Side-chain recognition between a minibinder and a PepSY domain-containing protein

The target was a PepSY domain-containing protein from unclassified Hyphomicrobiales: MQTQCATVFMMCAVSLAGFPDSSIAQQETCLSSNETREAVADKRAISPTAALRAARTSASGETLRARLCVHNGDLIYWVTLLTRSGKVGRVMVNAADGQVLEVR

The starting design was an 87-residue minibinder: PPAFSREFLRRIIESLAREDPEAARRAREQVEGLSREELRRFLARRMREDGFAPGSQRRILRAFFRGRISLRRAVAYLRAVLGLEPD

Predicted structure:
């Protein structure tokens, strides 16, 4: 049986093992309410209230909630806000220091 | 005009359906058939569980049930409370 073909095509398999950068979802996973409370209690993240406050410095609108997520290995908050025109906006806030990273 | 009525809720969901039919279907499944008080309790519970700021919770409930609110803003609030925001 053809064992020699396995060695050559193992380069393709090794490529799979050596290259996990799929850029899928940008490695974004959001934490549950319990996980968020733990992260805040452990001081790994600022409070959701502080994240809402930070977002208001960079975007106009009514801030509704902040959702803690891991984004590319970092803790961030996605803040949902509602503009006066009724459009939904999003602000990314660094969960460790409250810096606004992106406004969508 | 009253802040809440079944007709206003129907208009909210129809407006949502024009933008996002699946979100509208999911919204109907969650709120169809609820009385005014059942809907108020349901929305309040969802906001507490999802970590909405207390001020936002009061404003949203007041807007739906005691104040005037535009259809566009009502759709946005319903999306946010039910977790049906677009990505």
């Amino acid at each position: 049986m053809q064992t020699q073909c396995a060695t050559v095509f193992m380069m393709c398999a090794v490529s799979l093992a050596g290259f996990p950068d799929s850029s899928i979802a940008q490695q974004e996973t959001c934490l549950s309410s319990n996980e968020t409370r733990e992260a805040v209690a452990d001081k790994r993240a600022i409070s959701p209230t502080a994240a809402l406050r930070a977002a208001r410095t960079s975007a106009s609108g009514e801030t509704l909630r902040a959702r803690l997520c891991v984004h590319n290995g970092d803790l961030i908050y996605w803040v949902t806000l509602l503009t006066r025109s009724g459009k939904v906006g999003r602000v990314m806030v660094n969960a460790a220091d409250g810096q606004v990273l992106e406004v969508r | 005009p009253p802040a809440f009525s079944r007709e206003f809720l129907r208009r909210i969901i129809e407006s949502l359906a024009r933008e996002d039919p699946e979100a509208a279907r999911r919204a109907r499944e969650q709120v169809e058939g609820l009385s005014r008080e059942e809907l108020r309790r349901f929305l309040a519970r969802r906001m507490r569980e999802d970590g909405f700021a207390p001020g936002s919770q009061r404003r949203i409930l007041r807007a739906f049930f005691r104040g005037r609110i535009s259809l566009r803003r009502a759709v946005a609030y319903l999306r946010a409370v039910l977790g049906l925001e677009p990505d």

The site lay mainly on the target's strands, where hydrophobic Leu64 and Leu82 sat among charged Glu62, Arg65 and Arg90. The binder met it with helices 3 to 5, the loop between helices 3 and 4, and its C-terminal tail. All structures and outcomes described here were computed, and none was measured in an assay. Each variant carried mutations in the binder and was compared with the parent, the best design up to that point.

Ala53Pro + Arg79Gln was predicted to enhance affinity for the target. In the binder's loop, Ala53 had only grazed target Leu52 and Leu64, whereas proline packed against Leu52, plausibly stiffening the loop as well. In helix 5, Gln79 brushed target Val88 where arginine had made no steady contact, and binder Asp87 gained a salt bridge to target Arg90. Neither mutation could be credited alone, and both were carried forward.

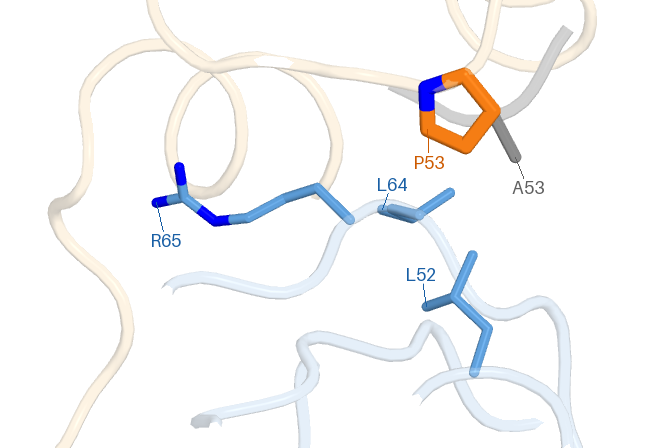
Ala53Pro near target Leu52, Leu64 and Arg65, with the old side chain gray, the new one orange and target residues blue. These views use one predicted model apiece and draw its polar contacts as dashes; a bond that most other predictions lack is treated as absent in the text.

In simulations of the complex, Asp50Ser + Ser56Val was predicted to bind more favorably than the parent, which it replaced. Loop position 50 traded a salt bridge with target Arg65 for a backbone hydrogen bond to that residue. In helix 4, Ser56 had hydrogen-bonded to the backbone of target Leu64, and valine packed against this leucine instead. The hydrophobic contact may have outweighed the lost polar ones.

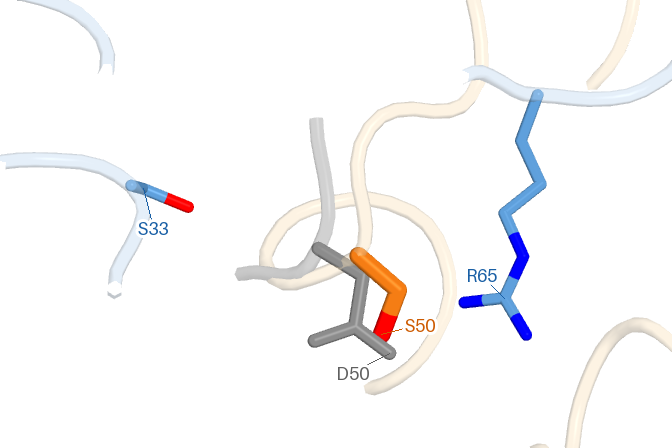
Asp50Ser with target Ser33 and Arg65.

For Ser50Gln + Tyr77Arg, predicted affinity declined sharply, and no reliable complex emerged. In the parent, Ser50 had bonded to target Arg65, while Tyr77 of helix 5 had hydrogen-bonded to target Glu62 and packed against Glu62, Leu64 and Leu82. A charged side chain would probably suit those leucines poorly, although the glutamine may also have contributed.

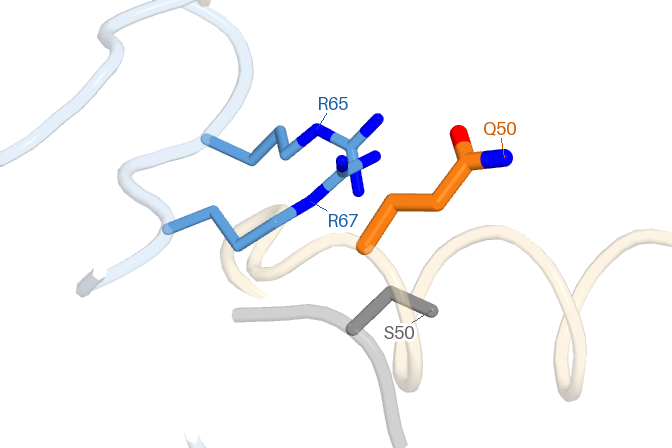
Ser50Gln overlaid on the parent's pose, with target Arg65 and Arg67.

Ser50Arg + Glu85Ile was predicted to reduce affinity. Arg50 kept the backbone hydrogen bond and packed on target Arg65, but brought like charges together. In the tail, isoleucine retained packing on target Val88 and made a backbone hydrogen bond to Arg90, yet lacked the glutamate's salt bridge to Arg65 and hydrogen bond to Thr80. Both mutations thus appeared to worsen the charge match around Arg65.

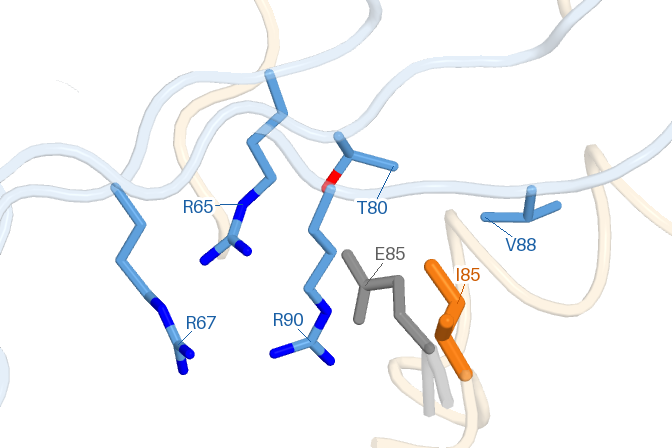
Glu85Ile among target Arg65, Arg67, Thr80, Val88 and Arg90.

When modelled with the target, Pro86Gly bound far less favorably than the parent. The tail proline had packed on target Val88. Glycine offered a backbone hydrogen bond to target Arg90 instead, and the backbone bond between binder Gly51 and target Ala66 disappeared. The proline ring probably supplied both a nonpolar contact and a restraint on the tail.

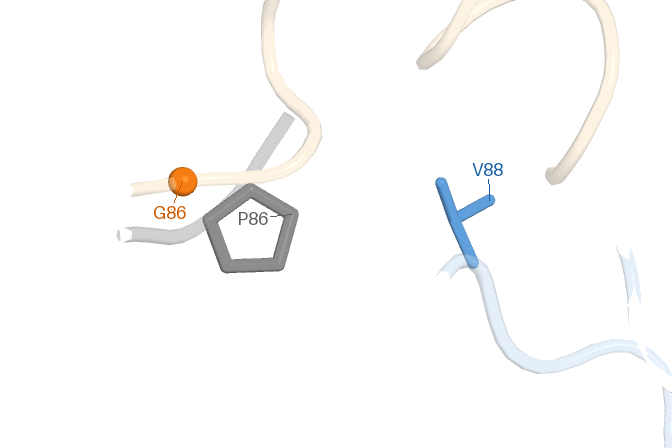
Pro86Gly beside target Val88.

Ser50Tyr + Phe52Leu brought a steep decline in computed affinity and left the binder's placement uncertain. In the parent's loop, Ser50 had bonded to target Arg65, and Phe52 had packed against target Leu64 and Arg65. Tyrosine may have crowded the loop, or leucine may have been a poor substitute for a flat ring.

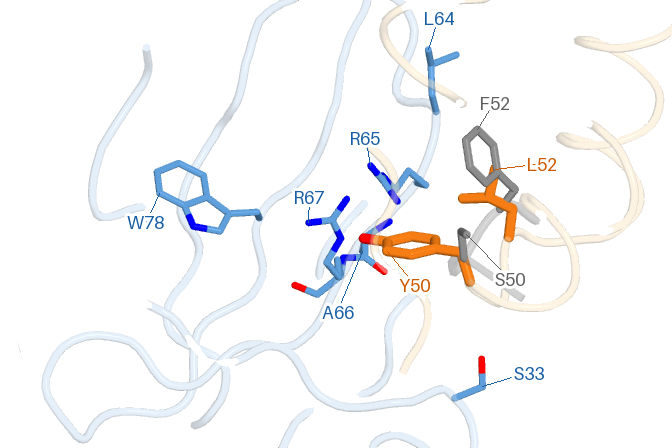
Ser50Tyr + Phe52Leu overlaid on the parent's pose, near target Leu64, Arg65, Ala66 and Arg67.

Arg59Leu + Tyr77His was expected to weaken binding. Leucine in helix 4 hardly reached target Glu62, with which arginine had formed a salt bridge. Histidine lost the tyrosine's hydrogen bond to Glu62 and only skimmed target Leu64 and Leu82. The binder's loop also lost contacts with target Ala66 and Leu52, suggesting that the shorter side chains had loosened the wider interface.

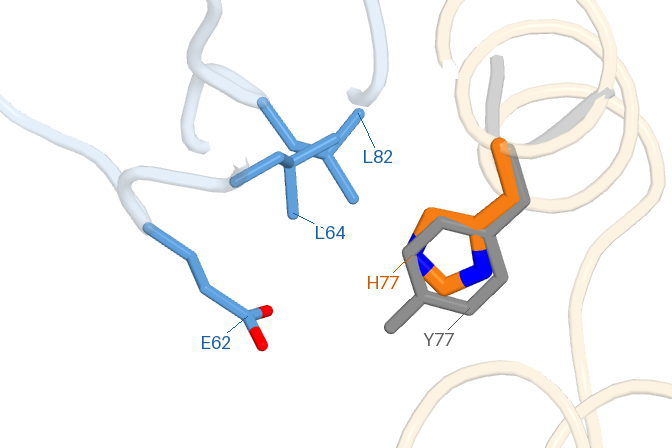
Tyr77His facing target Glu62, Leu64 and Leu82.

In simulations, Gly51Tyr + Val81Ile was predicted to bind more favorably, and it became the parent. Tyr51 preserved the glycine's backbone-to-backbone hydrogen bond with target Ala66, while adding packing on Pro48 and Leu52 and a hydrogen bond to Thr49 in a target helix. Position 81, in helix 5, made no steady contact before or after, so the tyrosine was the likelier, though unproven, cause. Elsewhere, binder Ser50 now bonded to target Arg65 through its side chain, and binder Arg59 and Tyr77 lost packing on target Glu62 and Leu82, respectively.

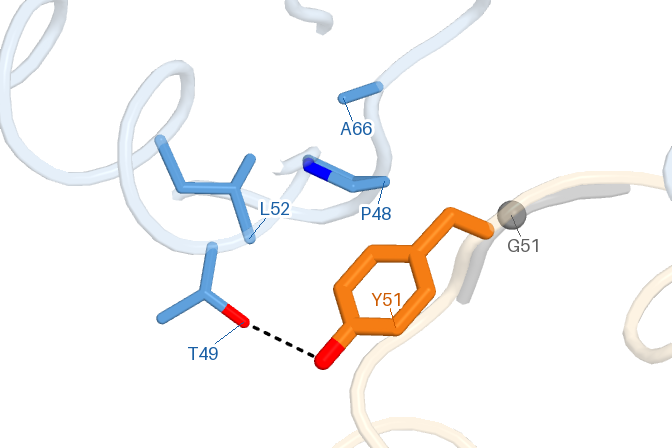
Gly51Tyr with target Pro48, Thr49, Leu52 and Ala66.

With Phe52Tyr + Val56Tyr, predicted affinity fell far below the parent's, and no dependable binding arrangement was found. Both original residues had packed on target Leu64, and Phe52 on Arg65 as well. Two larger, more polar side chains may have been too much for this shared surface.

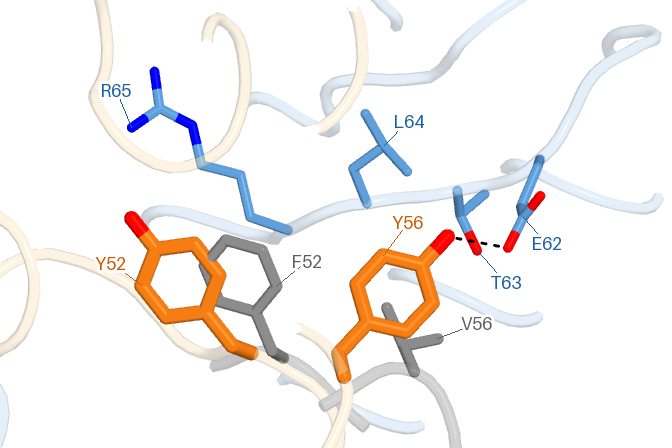
Phe52Tyr + Val56Tyr near target Glu62, Thr63, Leu64 and Arg65.

Ser50Gln + Tyr77Arg, tried again on the current parent, was predicted to reduce affinity greatly. The complex was again poorly defined. The mutations removed the serine that bonded to target Arg65 and the ring that covered target Leu64, and the additional contacts of binder Tyr51 apparently could not compensate.

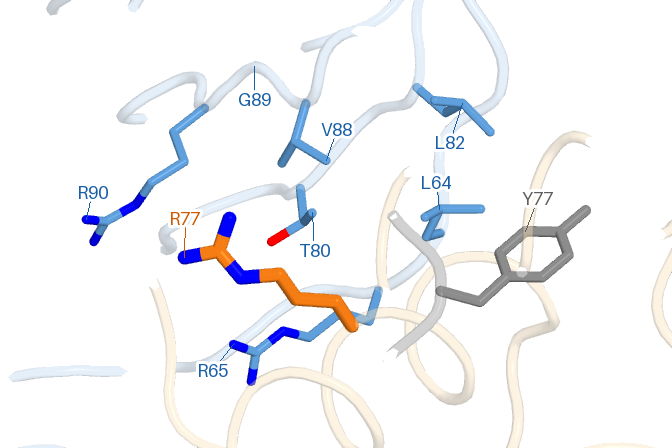
Tyr77Arg overlaid on the parent's pose, near target Leu64, Arg65, Thr80, Leu82 and Val88.

The modelled Phe52Gly variant bound much less favorably, with no convincing placement on the target. This single mutation removed the ring that had lain against target Leu64 and Arg65. Lost packing and a more flexible loop were both plausible causes.

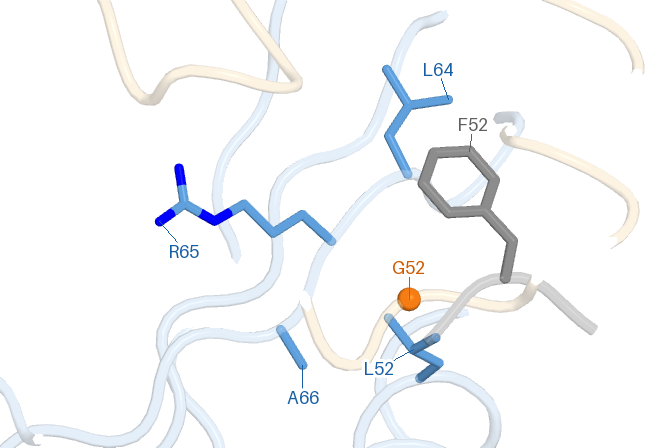
Phe52Gly with target Leu52, Leu64, Arg65 and Ala66.

For Gly55Arg, computed affinity declined. Neither residue at this helix 4 position touched the target steadily, but binder Ser50 and Tyr51 lost their hydrogen bonds to target Arg65 and Thr49, and binder Pro86 left target Val88. The effect seemed indirect, perhaps arising from a shift in the adjoining loop.

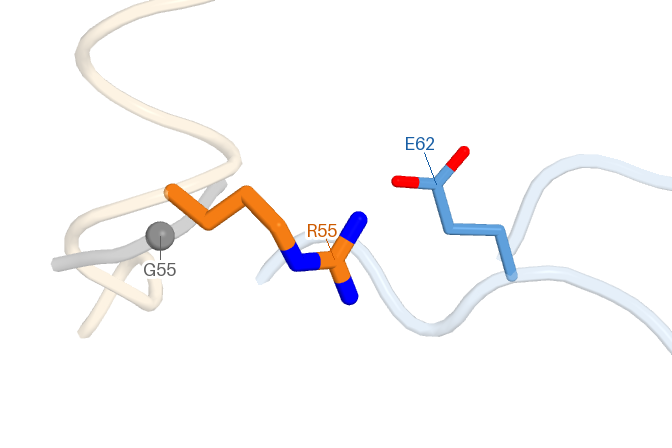
Gly55Arg with target Glu62.

Tyr51Trp + Pro86Val was predicted to weaken binding severely, and its position on the target was unresolved. Tryptophan was bulkier than the tyrosine that had fitted against target Pro48 and Leu52, and it lacked the hydroxyl for Thr49. Valine lacked the backbone constraint of the proline that had rested on target Val88. Either change could have been responsible.

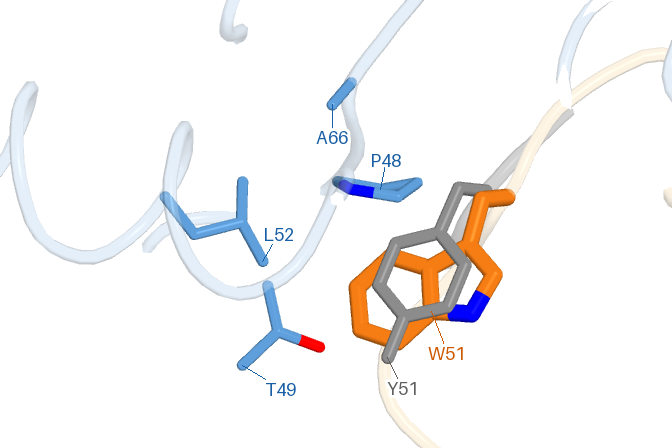
Tyr51Trp beside target Pro48, Thr49, Leu52 and Ala66.

In simulations, Phe52Tyr alone was predicted to bind far less favorably than the parent and yielded no trustworthy complex. One added hydroxyl was therefore enough. The ring's setting against target Leu64 and Arg65 probably offered that group too little room or no hydrogen-bonding partner.

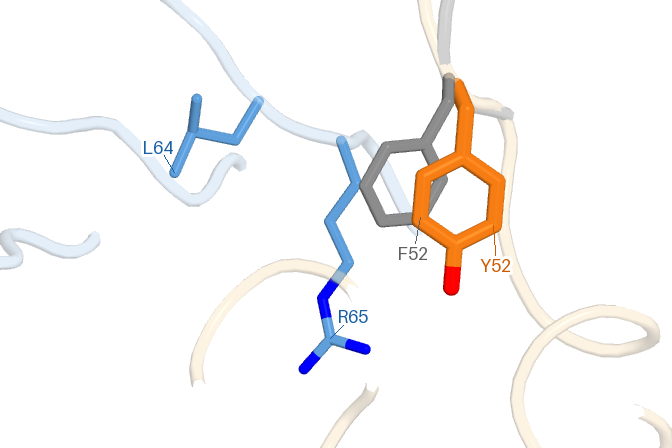
Phe52Tyr beside target Leu64 and Arg65.

Asp87Trp showed a decline in predicted affinity. The terminal aspartate had formed a salt bridge with target Arg90, whereas tryptophan made only glancing contact with target Arg90 and Arg104. This basic edge seemed better served by negative charge than by aromatic bulk.

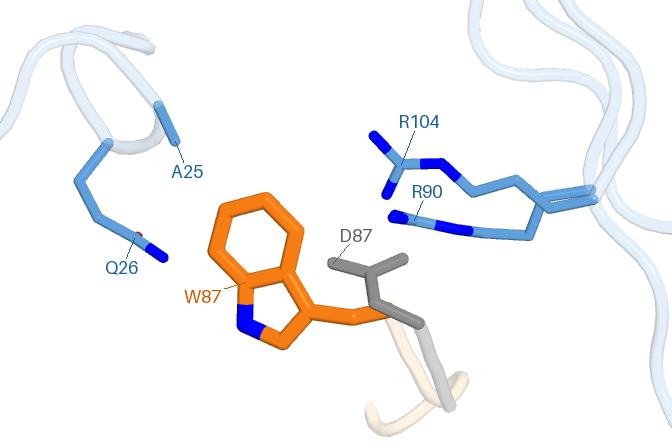
Asp87Trp near target Ala25, Gln26, Arg90 and Arg104.

Phe52Asp + Glu85Ser was expected to lower affinity drastically, and no credible complex was obtained. Aspartate put a charge where the ring had packed on target Leu64 and Arg65. Serine could not form the glutamate's salt bridge to Arg65 and was probably too short to match its packing on target Thr80, Val88 and Arg90.

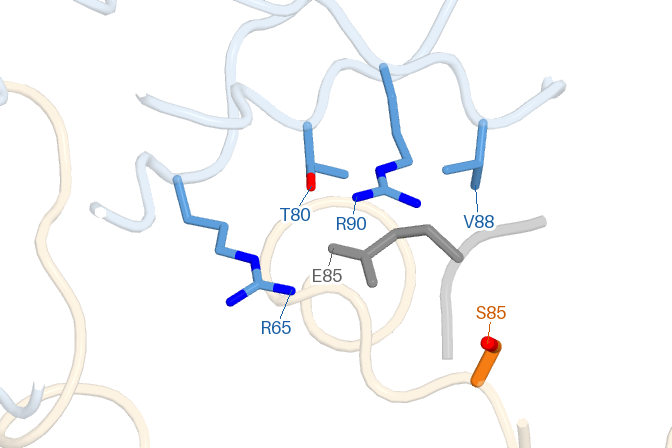
Glu85Ser overlaid on the parent's pose, with target Arg65, Thr80, Val88 and Arg90.

Modelled against the target, Phe52Ala + Arg72Ser bound much less favorably, without a well-defined orientation. Arg72 of helix 5 had packed on target Gly86, but its share of the loss was unknown. Given the glycine variant, removing the ring from target Leu64 and Arg65 may have sufficed.

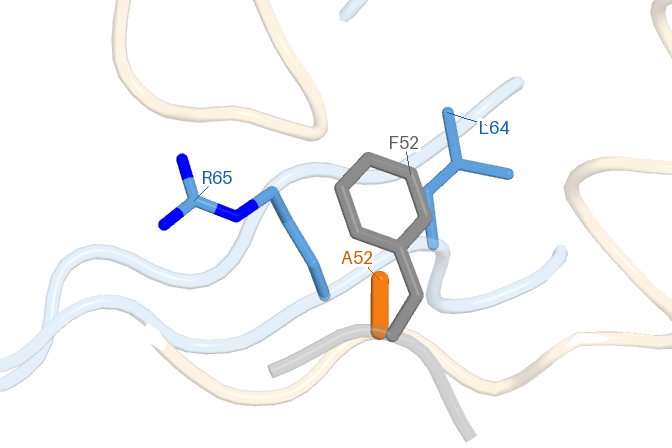
Phe52Ala with target Leu64 and Arg65.

For Phe8Arg, predicted affinity improved, and the mutation was kept. This helix 1 position made no steady target contact with either side chain. Binder Ser50 gained packing on target Arg65 and Arg67, while binder Phe52 lost its packing on target Leu64. These distant shifts did not clearly explain the gain.

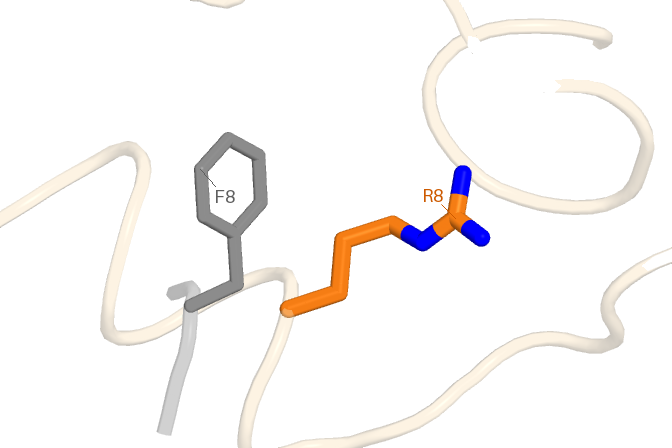
Phe8Arg, with no target residue close enough to be drawn.

Ala76Trp + Pro86Phe was predicted to reduce affinity greatly and gave no reliable structure for the complex. Ala76 of helix 5 had packed on target Leu82, and Pro86 on target Val88. Large rings may have overfilled these close contacts, and the tail had again lost its proline.

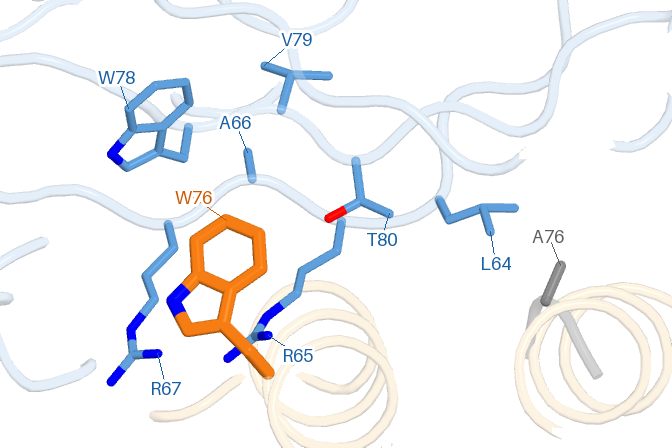
Ala76Trp overlaid on the parent's pose, near target Leu64, Arg65, Trp78 and Thr80.

The best design carried Phe8Arg + Asp50Ser + Gly51Tyr + Ala53Pro + Ser56Val + Arg79Gln + Val81Ile. It was predicted to bind far more favorably than the starting design, through a confidently modelled interface.

Its sequence was: PPAFSRERLRRIIESLAREDPEAARRAREQVEGLSREELRRFLARRMRESYFPPGVQRRILRAFFRGRISLRRAVAYLQAILGLEPD

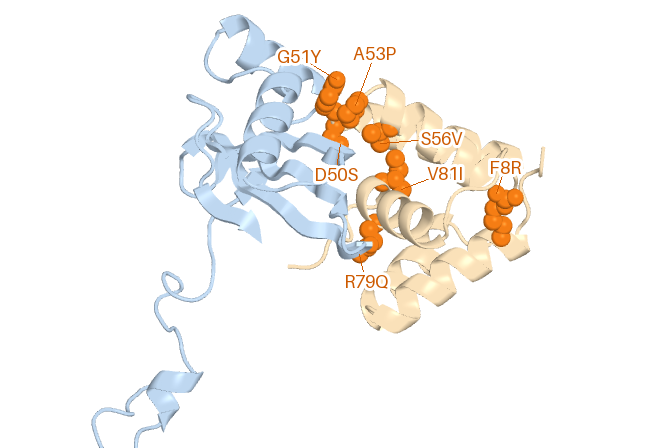
The final complex, with the target pale blue, the binder pale orange and side chains that differ from the start as orange spheres.

The predictions favored a closely fitted binder loop: serine at 50 beside target Arg65, tyrosine at 51 against target Pro48 and Leu52 with its backbone bonded to Ala66, phenylalanine at 52 on Arg65, and proline at 53 on Leu52. Binder Val56 and Tyr77 covered target Leu64, small Ala76 met Leu82, and Pro86 rested on Val88. Around this packing, the favored designs paired opposite charges, with binder Arg59 and Arg73 at target Glu62, binder Glu85 at target Arg65, and binder Asp87 at target Arg90.

The clearest things to avoid, on the evidence of single mutations, were glycine or tyrosine in place of binder Phe52, glycine in place of Pro86, arginine at 55 and tryptophan at 87. Paired mutations argued less directly against larger residues at binder positions 50 and 76, against replacing Tyr77, and against giving up the charges at 59 and 85. Overall, the predictions favored snug nonpolar packing bordered by complementary charges, with extra bulk rewarded chiefly where it reached the target's Pro48 and Leu52.